# Antibody substitutions at a surface of isomaltosyltransferase

The target was isomaltosyltransferase (ctsY) from Sporosarcina globispora, possibly a single domain of it: VEYEAEFGVQSGVSTNTNHAGYTGTGFVDGFETLGDNVAFDVSVKAAGTYTMKVRYSSGAGNGSRAIYVNNTKVTDLALPQTTSWDTWGTATFSVSLSTGLNTVKVSYDGTSSLGINFDNIAIV

The starting binder was an antibody Fv: VH: EVQLVESGGGLVQPGRSLRLSCAASGFTFDYYAIHWVRLAPGKGLEWVSGISWDSGSIGYADSVKGRFTISRDNAKNSLYLQMNSLRAEDTALYYCAKDRFYRKDSYAFDVWGQGTTVTVSS VL: QSVVTQPPSASGSLGQSVTISCTGTSSDVGGYNYVSWYQQHPGKAPKLMIFYVSKRPSGVPDRFSGSKSGNTASLTVSGLQAEDEADYYCSSYAGSNLVFGGGTKLTVL

A model of the two together, with the target as the first chain:
């Protein structure tokens, strides 16, 4: 199941289309103020450990974003440099999710770096 | 002190050429895209051209495409605008302006020079 | 001509609010979040007041705010002060280039 960034709940960030190759109707950028984020309601039938992935572009270098689940930080996700701002990569992470609804955020916090273009997040 | 200083303006006849320079200091030049923006009497600000930190992406306004060439020399912290086939409509105060975001397009200019005047008249 | 339109003038009294519009199309103001506002006093270089539609650079007072609805971006200046009298320009990414509005002269009465 893919969750398009442009349909998440956006705080401090916005959808753009000025780089090709995104899925859906666009990608999200503008991560630069602490707390800027996109949040998703992720529902699972059983509690457990899930592998999730972020599709992104990081043309300026090796970037990172914090991942929060239910308002608790779970990792600083490395986003290795992509060849350009028009190429896209995938980064994966593991999270524990509770049965039913979980809020997953991709956030710019005090350990985050660089601008990135965020396309989607998915359960692998 | 973060600074951009333009030079090379002057009075020229239509059809002639000028080369503008912009010298940067006080920041790491190859971290940022740099643009030329001009201010013409009665027309306000007009974007002329932009170049990414590594020269990998270059853009021109339709009004100057084919006549103007933007370039940068990161070793010299300098931006250039070669202006050929000048027209009366190119008369303006030309600014160089720095994009605010590290090696990413944001199209928001946080540092501007004082400008250099180009007058194209017979 | 520019595809982005601003009123040529605006005015308000000290302490009041004024809103300046910046109207484009779905190919610029309506299509991207790369909308900025600049203040320019006579004889001075432009100063960035708003970027990404609604964000303020450090040092810009919070009485300057930006927003967008459809193809129209707006700059609102509240609590008008004498020093706010200046020319104001919006800009927007437009697919392959950047476009500026024609400018609005703000007068503080």
């Amino acid at each position: 199941v893919e969750y398009e960034a442009e349909f998440g709940v956006q705080s401090g960030v916005s959808t753009n289309t000025n780089h090709a190759g995104y899925t859906g109707t666009g990608f999200v950028d503008g991560f630069e103020t602490l707390g800027d984020n996109v949040a998703f309601d992720v529902s699972v039938k059983a509690a457990g450990t899930y592998t999730m992935k972020v599709r992104y572009s990081s043309g300026a270098g090796n970037g990172s974003r914090a991942i929060y689940v239910n308002n608790t930080k779970v990792t600083d996700l490395a986003l290795p440099q992509t060849t350009s701002w028009d190429t896209w990569g995938t980064a994966t992470f593991s999270v524990s999710l509770s049965t039913g609804l979980n809020t997953v955020k991709v956030s710019y916090d005090g350990t985050s770096s660089l601008g990135i273009n965020f396309d989607n997040i998915a359960i692998v | 002190e973060v600074q951009l200083v333009e030079s090379g303006g002057g009075l020229v006849q239509p059809g002639r050429s000028l080369r503008l320079s912009c010298a940067a200091s006080g920041f790491t030049f190859d971290y940022y895209a740099i643009h030329w923006v001009r201010l013409a009497p009665g027309k306000g600000l007009e974007w002329v051209s932009g170049i990414s930190w590594d020269s990998g992406s270059i853009g021109y306004a339709d009004s100057v495409k084919g006549r103007f060439t933007i370039s940068r020399d990161n070793a010299k912290n300098s931006l250039y605008l070669q202006m050929n086939s000048l027209r009366a409509e190119d008369t303006a105060l030309y600014y160089c302006a720095k994009d605010r975001f590290y090696r990413k397009d944001s199209y928001a200019f946080d540092v501007w020079g004082q400008g250099t005047t180009v007058t194209v008249s017979s | 001509q520019s595809v982005v339109t601003q009123p040529p003038s605006a005015s308000g009294s000290l302490g009041q609010s004024v809103t300046i519009s910046c109207t484009g199309t779905s190919s610029d103001v309506g299509g991207y979040n790369y909308v900025s506002w600049y203040q320019q006093h006579p004889g001075k270089a432009p100063k960035l007041m708003i970027f990404y539609v609604s964000k303020r650079p450090s040092g810009v007072p919070d009485r300057f705010s930006g927003s967008k609805s459809g193809n129209t971006a707006s700059l609102t200046v509240s609590g008008l002060q004498a020093e706010d009298e200046a020319d104001y320009y919006c800009s927007s990414y437009a697919g392959s280039n950047l476009v500026f509005g024609g400018g609005t002269k703000l007068t503080v009465l």

Binder residues carry the prefix H: (heavy chain) or L: (light chain), and target residues carry none. Numbering is sequential along each chain.

The site included a polar stretch from Ser14 to Asn18, the acidic residues Asp29, Glu32 and Asp36, and loops bearing Ala60, Trp85 and Gly115. The antibody met it mainly through CDR-H3, CDR-L1 and CDR-L2.

All complexes were modeled, and all binding outcomes were predicted from them rather than measured. Each variant was built on and compared with the baseline, the best design up to that point.

## 1. L:Tyr32 and L:Asn33

This variant had threonine in place of L:Tyr32, which lay against Asn18, and glutamine in place of L:Asn33, which hydrogen-bonded to Ser14 and, through its backbone, Asn16. It was far inferior by the score and was dropped. The antibody could not be placed reliably, so the new contacts were unknown. Losing a ring while lengthening its neighbor may have spoiled the fit of CDR-L1.

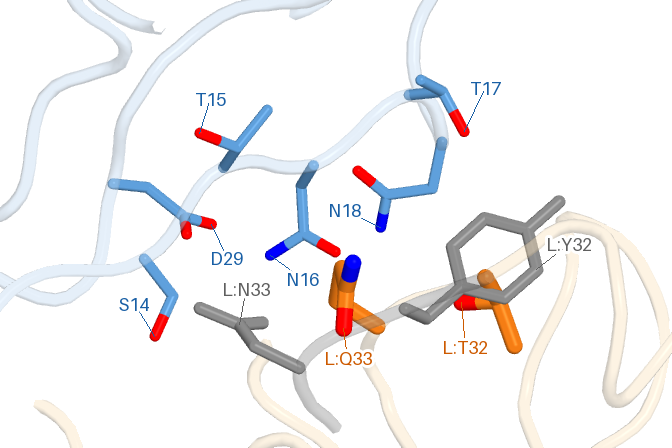
Threonine in place of L:Tyr32 and glutamine in place of L:Asn33, with old side chains gray, new ones orange, and target residues, including Ser14, Asn16 and Asn18, blue. Only one of the repeated predictions is pictured each time, with dashes for its possible hydrogen bonds; the text counts only contacts that most of the models share.

## 2. H:Phe101 and H:Lys104

Tyrosine in place of H:Phe101 was paired with arginine in place of H:Lys104. The phenylalanine had rested on Glu32 and Gly115. The lysine had formed a salt bridge with Asp29, hydrogen-bonded to Asn117 and touched Trp85, Gly115 and Ile116.

The pair was expected to reduce affinity, and the baseline stood. Tyrosine hydrogen-bonded to Glu32, while arginine kept the polar links but lost Gly115 and Ile116. Looser packing may have outweighed the added bonding.

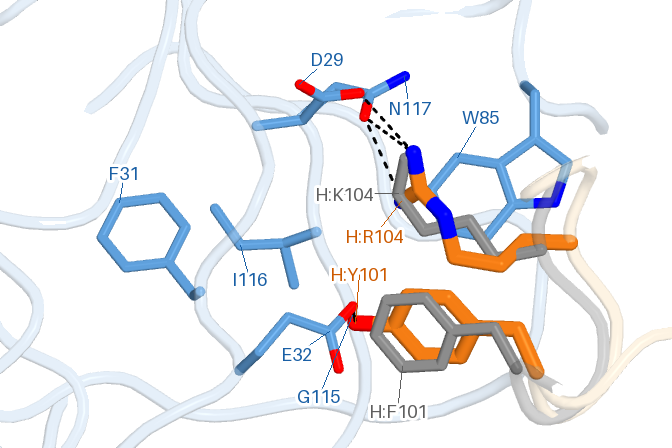
Tyrosine in place of H:Phe101 and arginine in place of H:Lys104, with Asp29, Glu32, Trp85 and Asn117.

## 3. H:Lys104

Leucine went in place of H:Lys104, the partner of Asp29 and Asn117. A large reduction in affinity was expected, so lysine stayed. No dependable binding pose emerged. Leucine offers neither a charge nor a side-chain hydrogen bond, which suggested that hydrophobic contact with Trp85 was not enough here.

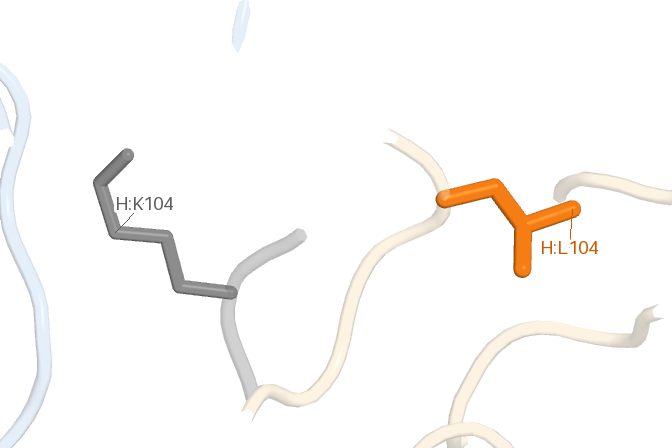
Leucine in place of H:Lys104, with the old binder overlaid on the new pose and no target residue near enough to draw.

## 4. H:Phe101 and H:Lys104

Tryptophan in place of H:Phe101, the ring against Glu32 and Gly115, came with arginine in place of H:Lys104, the charge facing Asp29. Superior by the score, this variant became the baseline.

Tryptophan lay against Gly30 and hydrogen-bonded to Glu32, arginine kept the salt bridge, and L:Tyr52 gained contact with Val13 and Ser14. Only position H:101 distinguished this design from variant 2, so tryptophan was favored over tyrosine. Its broad indole probably suited the exposed backbone at Gly30 while offering an NH to the carboxylate.

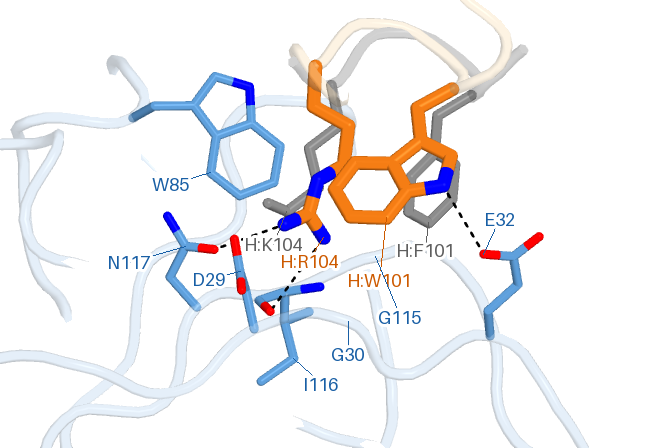
Tryptophan in place of H:Phe101 and arginine in place of H:Lys104, with Asp29, Gly30, Glu32 and Trp85.

## 5. H:Arg104 and L:Gly31

Lysine returned in place of H:Arg104, which engaged Asp29, Trp85, Gly115 and Asn117, and asparagine went in place of L:Gly31, which grazed Thr17. The result was inferior by the score and was not kept. Lysine made the same contacts as arginine, and asparagine only brushed Asn16 and Thr17, leaving the decline unexplained.

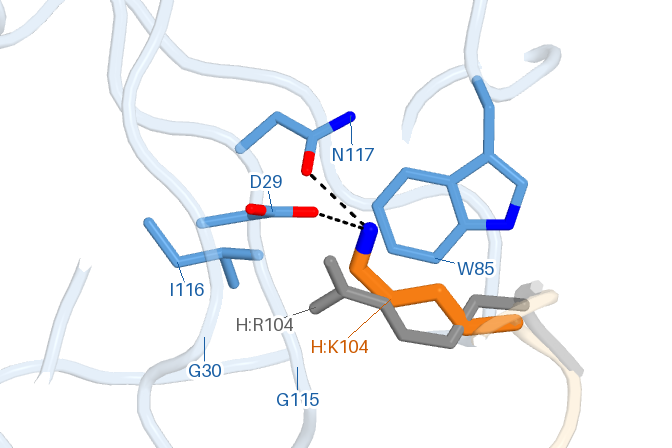
Lysine in place of H:Arg104, with Asp29, Trp85, Gly115 and Asn117.

## 6. H:Ala33, H:Arg104, H:Asp105 and L:Gly31

Lysine in place of H:Arg104, opposite Asp29, and asparagine in place of L:Gly31, near Thr17, were now joined by threonine in place of H:Ala33 and glutamate in place of H:Asp105. Neither the alanine nor the aspartate touched the target consistently in this baseline, although the aspartate had bonded to Asn18 and His19 in the starting design.

The combination was expected to enhance affinity slightly, and all four substitutions were carried forward. Contacts at these positions were unchanged. Comparison with variant 5 pointed to threonine, glutamate or both, perhaps acting through loop shape.

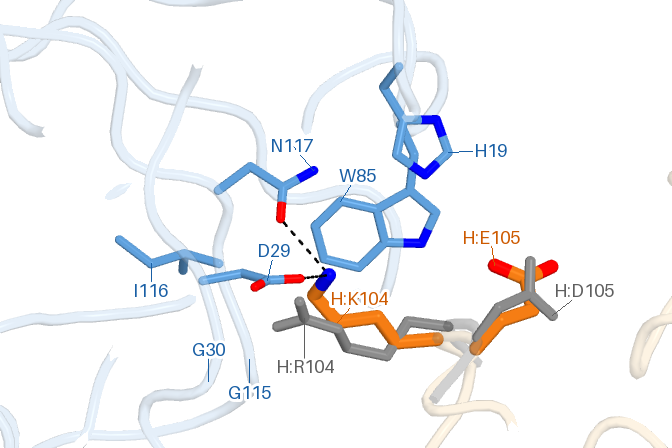
Lysine in place of H:Arg104 and glutamate in place of H:Asp105, with His19, Asp29, Trp85 and Asn117.

## 7. H:Trp101 and L:Tyr52

Histidine in place of H:Trp101 accompanied threonine in place of L:Tyr52. The tryptophan had contacted Gly30 and Glu32, and the tyrosine had spanned Val13, Ser14, Asp29 and Gly30, hydrogen-bonding to all but the valine.

By the score the variant was far inferior, and it was discarded. Histidine touched Glu32 without a hydrogen bond, threonine scarcely reached the target, and neighboring CDR-H3 links to Ala60 and Trp85 were lost. The smaller side chains probably left this surface poorly covered, though their effects could not be separated.

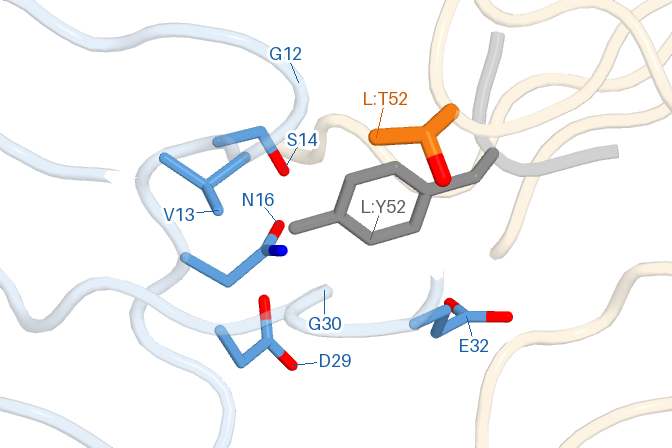
Threonine in place of L:Tyr52, with Val13, Ser14, Asp29, Gly30 and Glu32.

## 8. H:Arg103 and L:Asn33

This variant put tyrosine in place of H:Arg103, which touched Ala60 and bonded through its backbone to Trp85, and serine in place of L:Asn33, which engaged Ser14, Thr15 and Asn16. It was expected to reduce affinity sharply and was set aside.

Tyrosine preserved the arginine's contacts. Serine bonded to Ser14 and Asn16 but missed the Thr15 backbone, and L:Tyr32 parted from Asn18. A shifted CDR-L1, or less positive charge near an acidic site, may have been responsible.

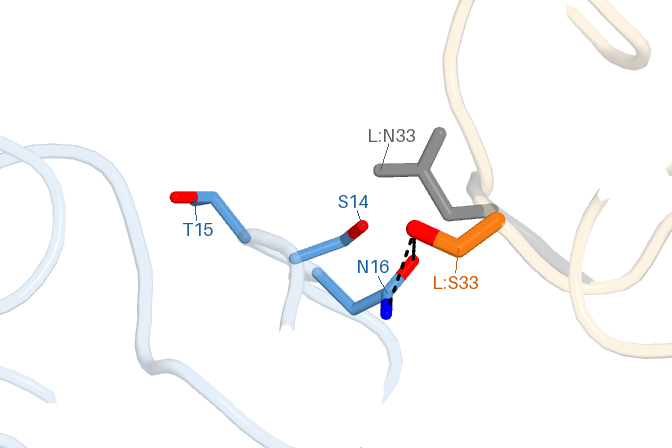
Serine in place of L:Asn33, with Ser14, Thr15 and Asn16.

## 9. H:Tyr31, H:Thr33 and L:Asn31

Aspartate in place of H:Tyr31 came with two reversions, alanine in place of H:Thr33 and glycine in place of L:Asn31. The heavy-chain residues had no stable target contact, and the asparagine only skimmed Thr17. The variant proved superior by the score and became the baseline. The new residues engaged the target no more than the old, so direct contacts did not explain the gain.

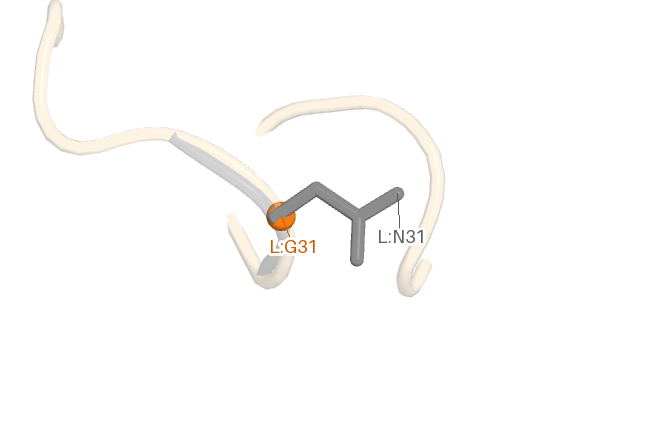
Glycine in place of L:Asn31, with no target residue near enough to draw.

## 10. H:Glu105 and L:Ser54

Aspartate in place of H:Glu105 and tyrosine in place of L:Ser54 altered residues with no lasting hold on the target. Predicted affinity was about the same, and the baseline was retained. Tyrosine lay against Gly12 and hydrogen-bonded to Ser14 and the Val13 backbone. Those bonds may merely have replaced bonds to water, or the aspartate may have offset them.

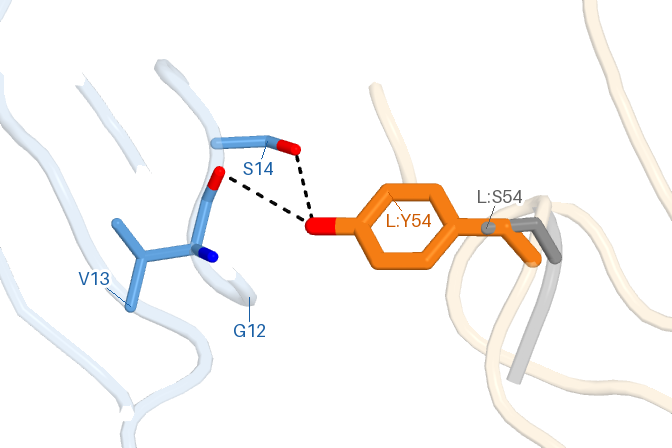
Tyrosine in place of L:Ser54, with Gly12, Val13 and Ser14.

## 11. H:Ala33 and H:Trp101

Threonine went in place of H:Ala33, which lacked a regular target partner, and tyrosine in place of H:Trp101, which contacted Gly30 and Glu32. Together they were expected to reduce affinity, and neither was adopted. Tyrosine still bonded to Glu32 but did not cover Gly30, and L:Tyr52 lost Val13 and its bond to the Ser14 backbone. As in variant 2, a phenol seemed to fit less well than an indole.

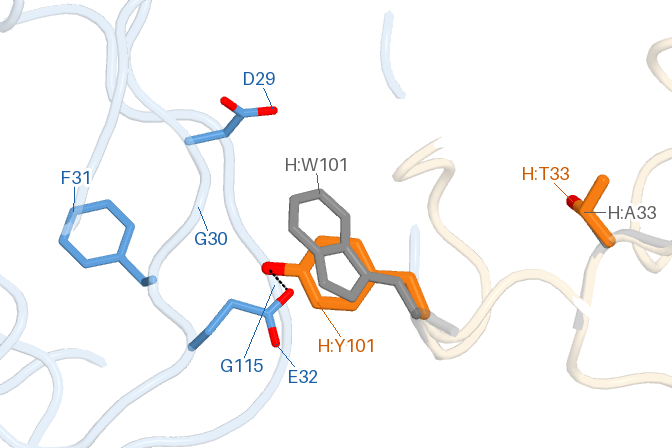
Tyrosine in place of H:Trp101 and threonine in place of H:Ala33, with Gly30, Glu32 and Gly115.

## 12. H:Ala33 and L:Gly31

Threonine in place of H:Ala33, still without a steady contact, was combined with asparagine in place of L:Gly31, at the edge of Thr17. The two designs were about level by the score, so the baseline stayed. Neither position gained a contact. Because this undid both reversions of variant 9 at little cost, H:Asp31 was the likely source of that earlier gain.

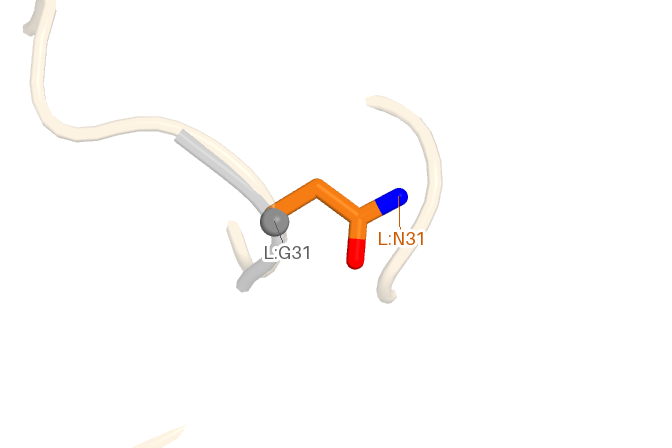
Asparagine in place of L:Gly31, with no target residue near enough to draw.

## 13. L:Tyr34

Glutamine was tried in place of L:Tyr34, which both lay against and hydrogen-bonded to Asn16, Asn18 and Asp29. This substitution alone was expected to reduce affinity greatly, and tyrosine was kept. Glutamine held only the bond to Asn16. The rigid ring had probably supplied a packing surface while positioning its hydroxyl, which a shorter, flexible amide could not reproduce.

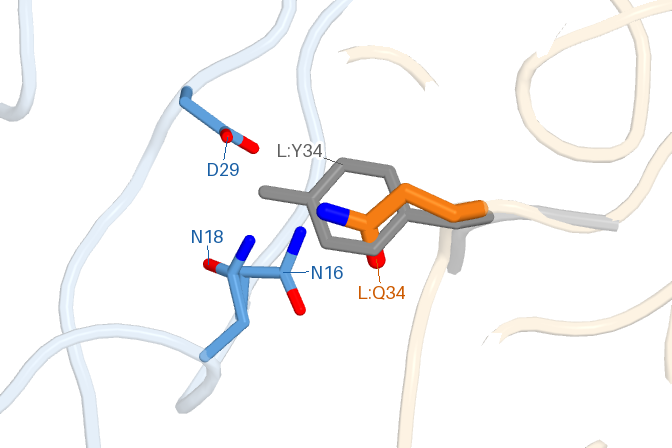
Glutamine in place of L:Tyr34, with Asn16, Asn18 and Asp29.

## 14. L:Gly31 and L:Tyr32

Arginine went in place of L:Gly31, which brushed Thr17, and leucine in place of L:Tyr32, which rested on Asn18. Little change in affinity was expected, and the baseline remained. Arginine made only glancing contact, while leucine settled against Asn16, Thr17 and Asn18, and L:Tyr93 lost Asn18. Position L:32 apparently did not require an aromatic ring.

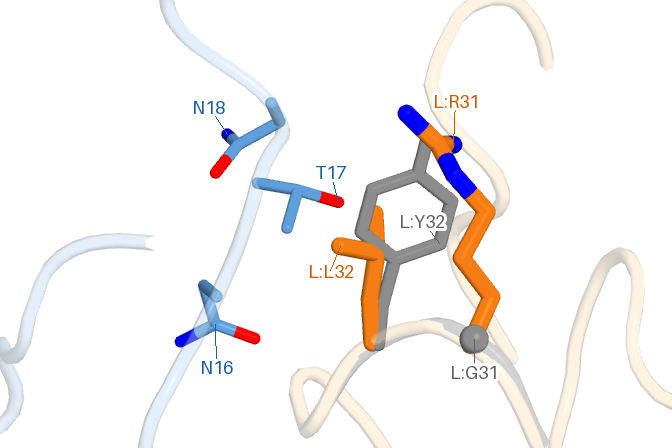
Arginine in place of L:Gly31 and leucine in place of L:Tyr32, with Asn16, Thr17 and Asn18.

## The resulting design

Variant 9 was the best overall, far superior to the start by the score: VH: EVQLVESGGGLVQPGRSLRLSCAASGFTFDDYAIHWVRLAPGKGLEWVSGISWDSGSIGYADSVKGRFTISRDNAKNSLYLQMNSLRAEDTALYYCAKDRWYRKESYAFDVWGQGTTVTVSS VL: QSVVTQPPSASGSLGQSVTISCTGTSSDVGGYNYVSWYQQHPGKAPKLMIFYVSKRPSGVPDRFSGSKSGNTASLTVSGLQAEDEADYYCSSYAGSNLVFGGGTKLTVL

Its interface was modeled with confidence. It carried aspartate in place of H:Tyr31, tryptophan in place of H:Phe101 and glutamate in place of H:Asp105, of which only the tryptophan consistently touched the target.

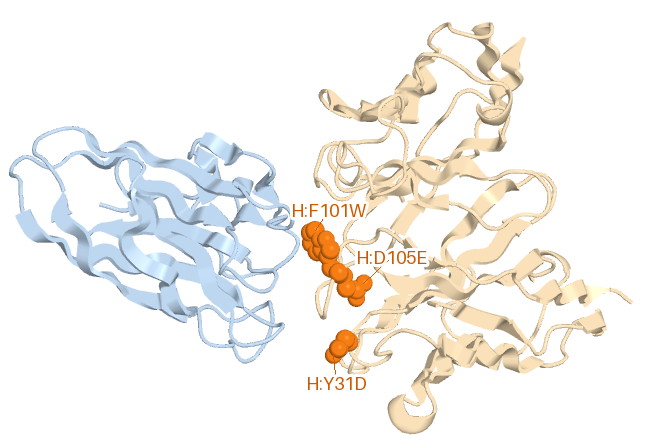
The whole final complex, with the target pale blue, the binder pale orange and side chains that differ from the start as orange spheres.

## What the target wants from a binder

The predictions favored positive charges facing the acidic residues: H:Lys104 at Asp29, H:Arg100 at Glu32 and L:Lys55 at Asp36, although the latter two were never varied. Arginine also served at H:104. They also favored large aromatics that both pack and hydrogen-bond: tryptophan at H:101 over Gly30 and Glu32, tyrosine at L:34 among Asn16, Asn18 and Asp29, and probably tyrosine at L:52. Asparagine at L:33 and arginine at H:103 appeared worth keeping, though neither was changed alone. Aspartate at H:31 seemed to help indirectly.

The predictions argued against a hydrophobic replacement for the charge at H:104 and against smaller side chains at L:34, H:101 or, less certainly, L:52. Positions L:31 and L:54 appeared more tolerant, and L:32 accepted leucine, but added contacts there brought no clear gain in predicted affinity.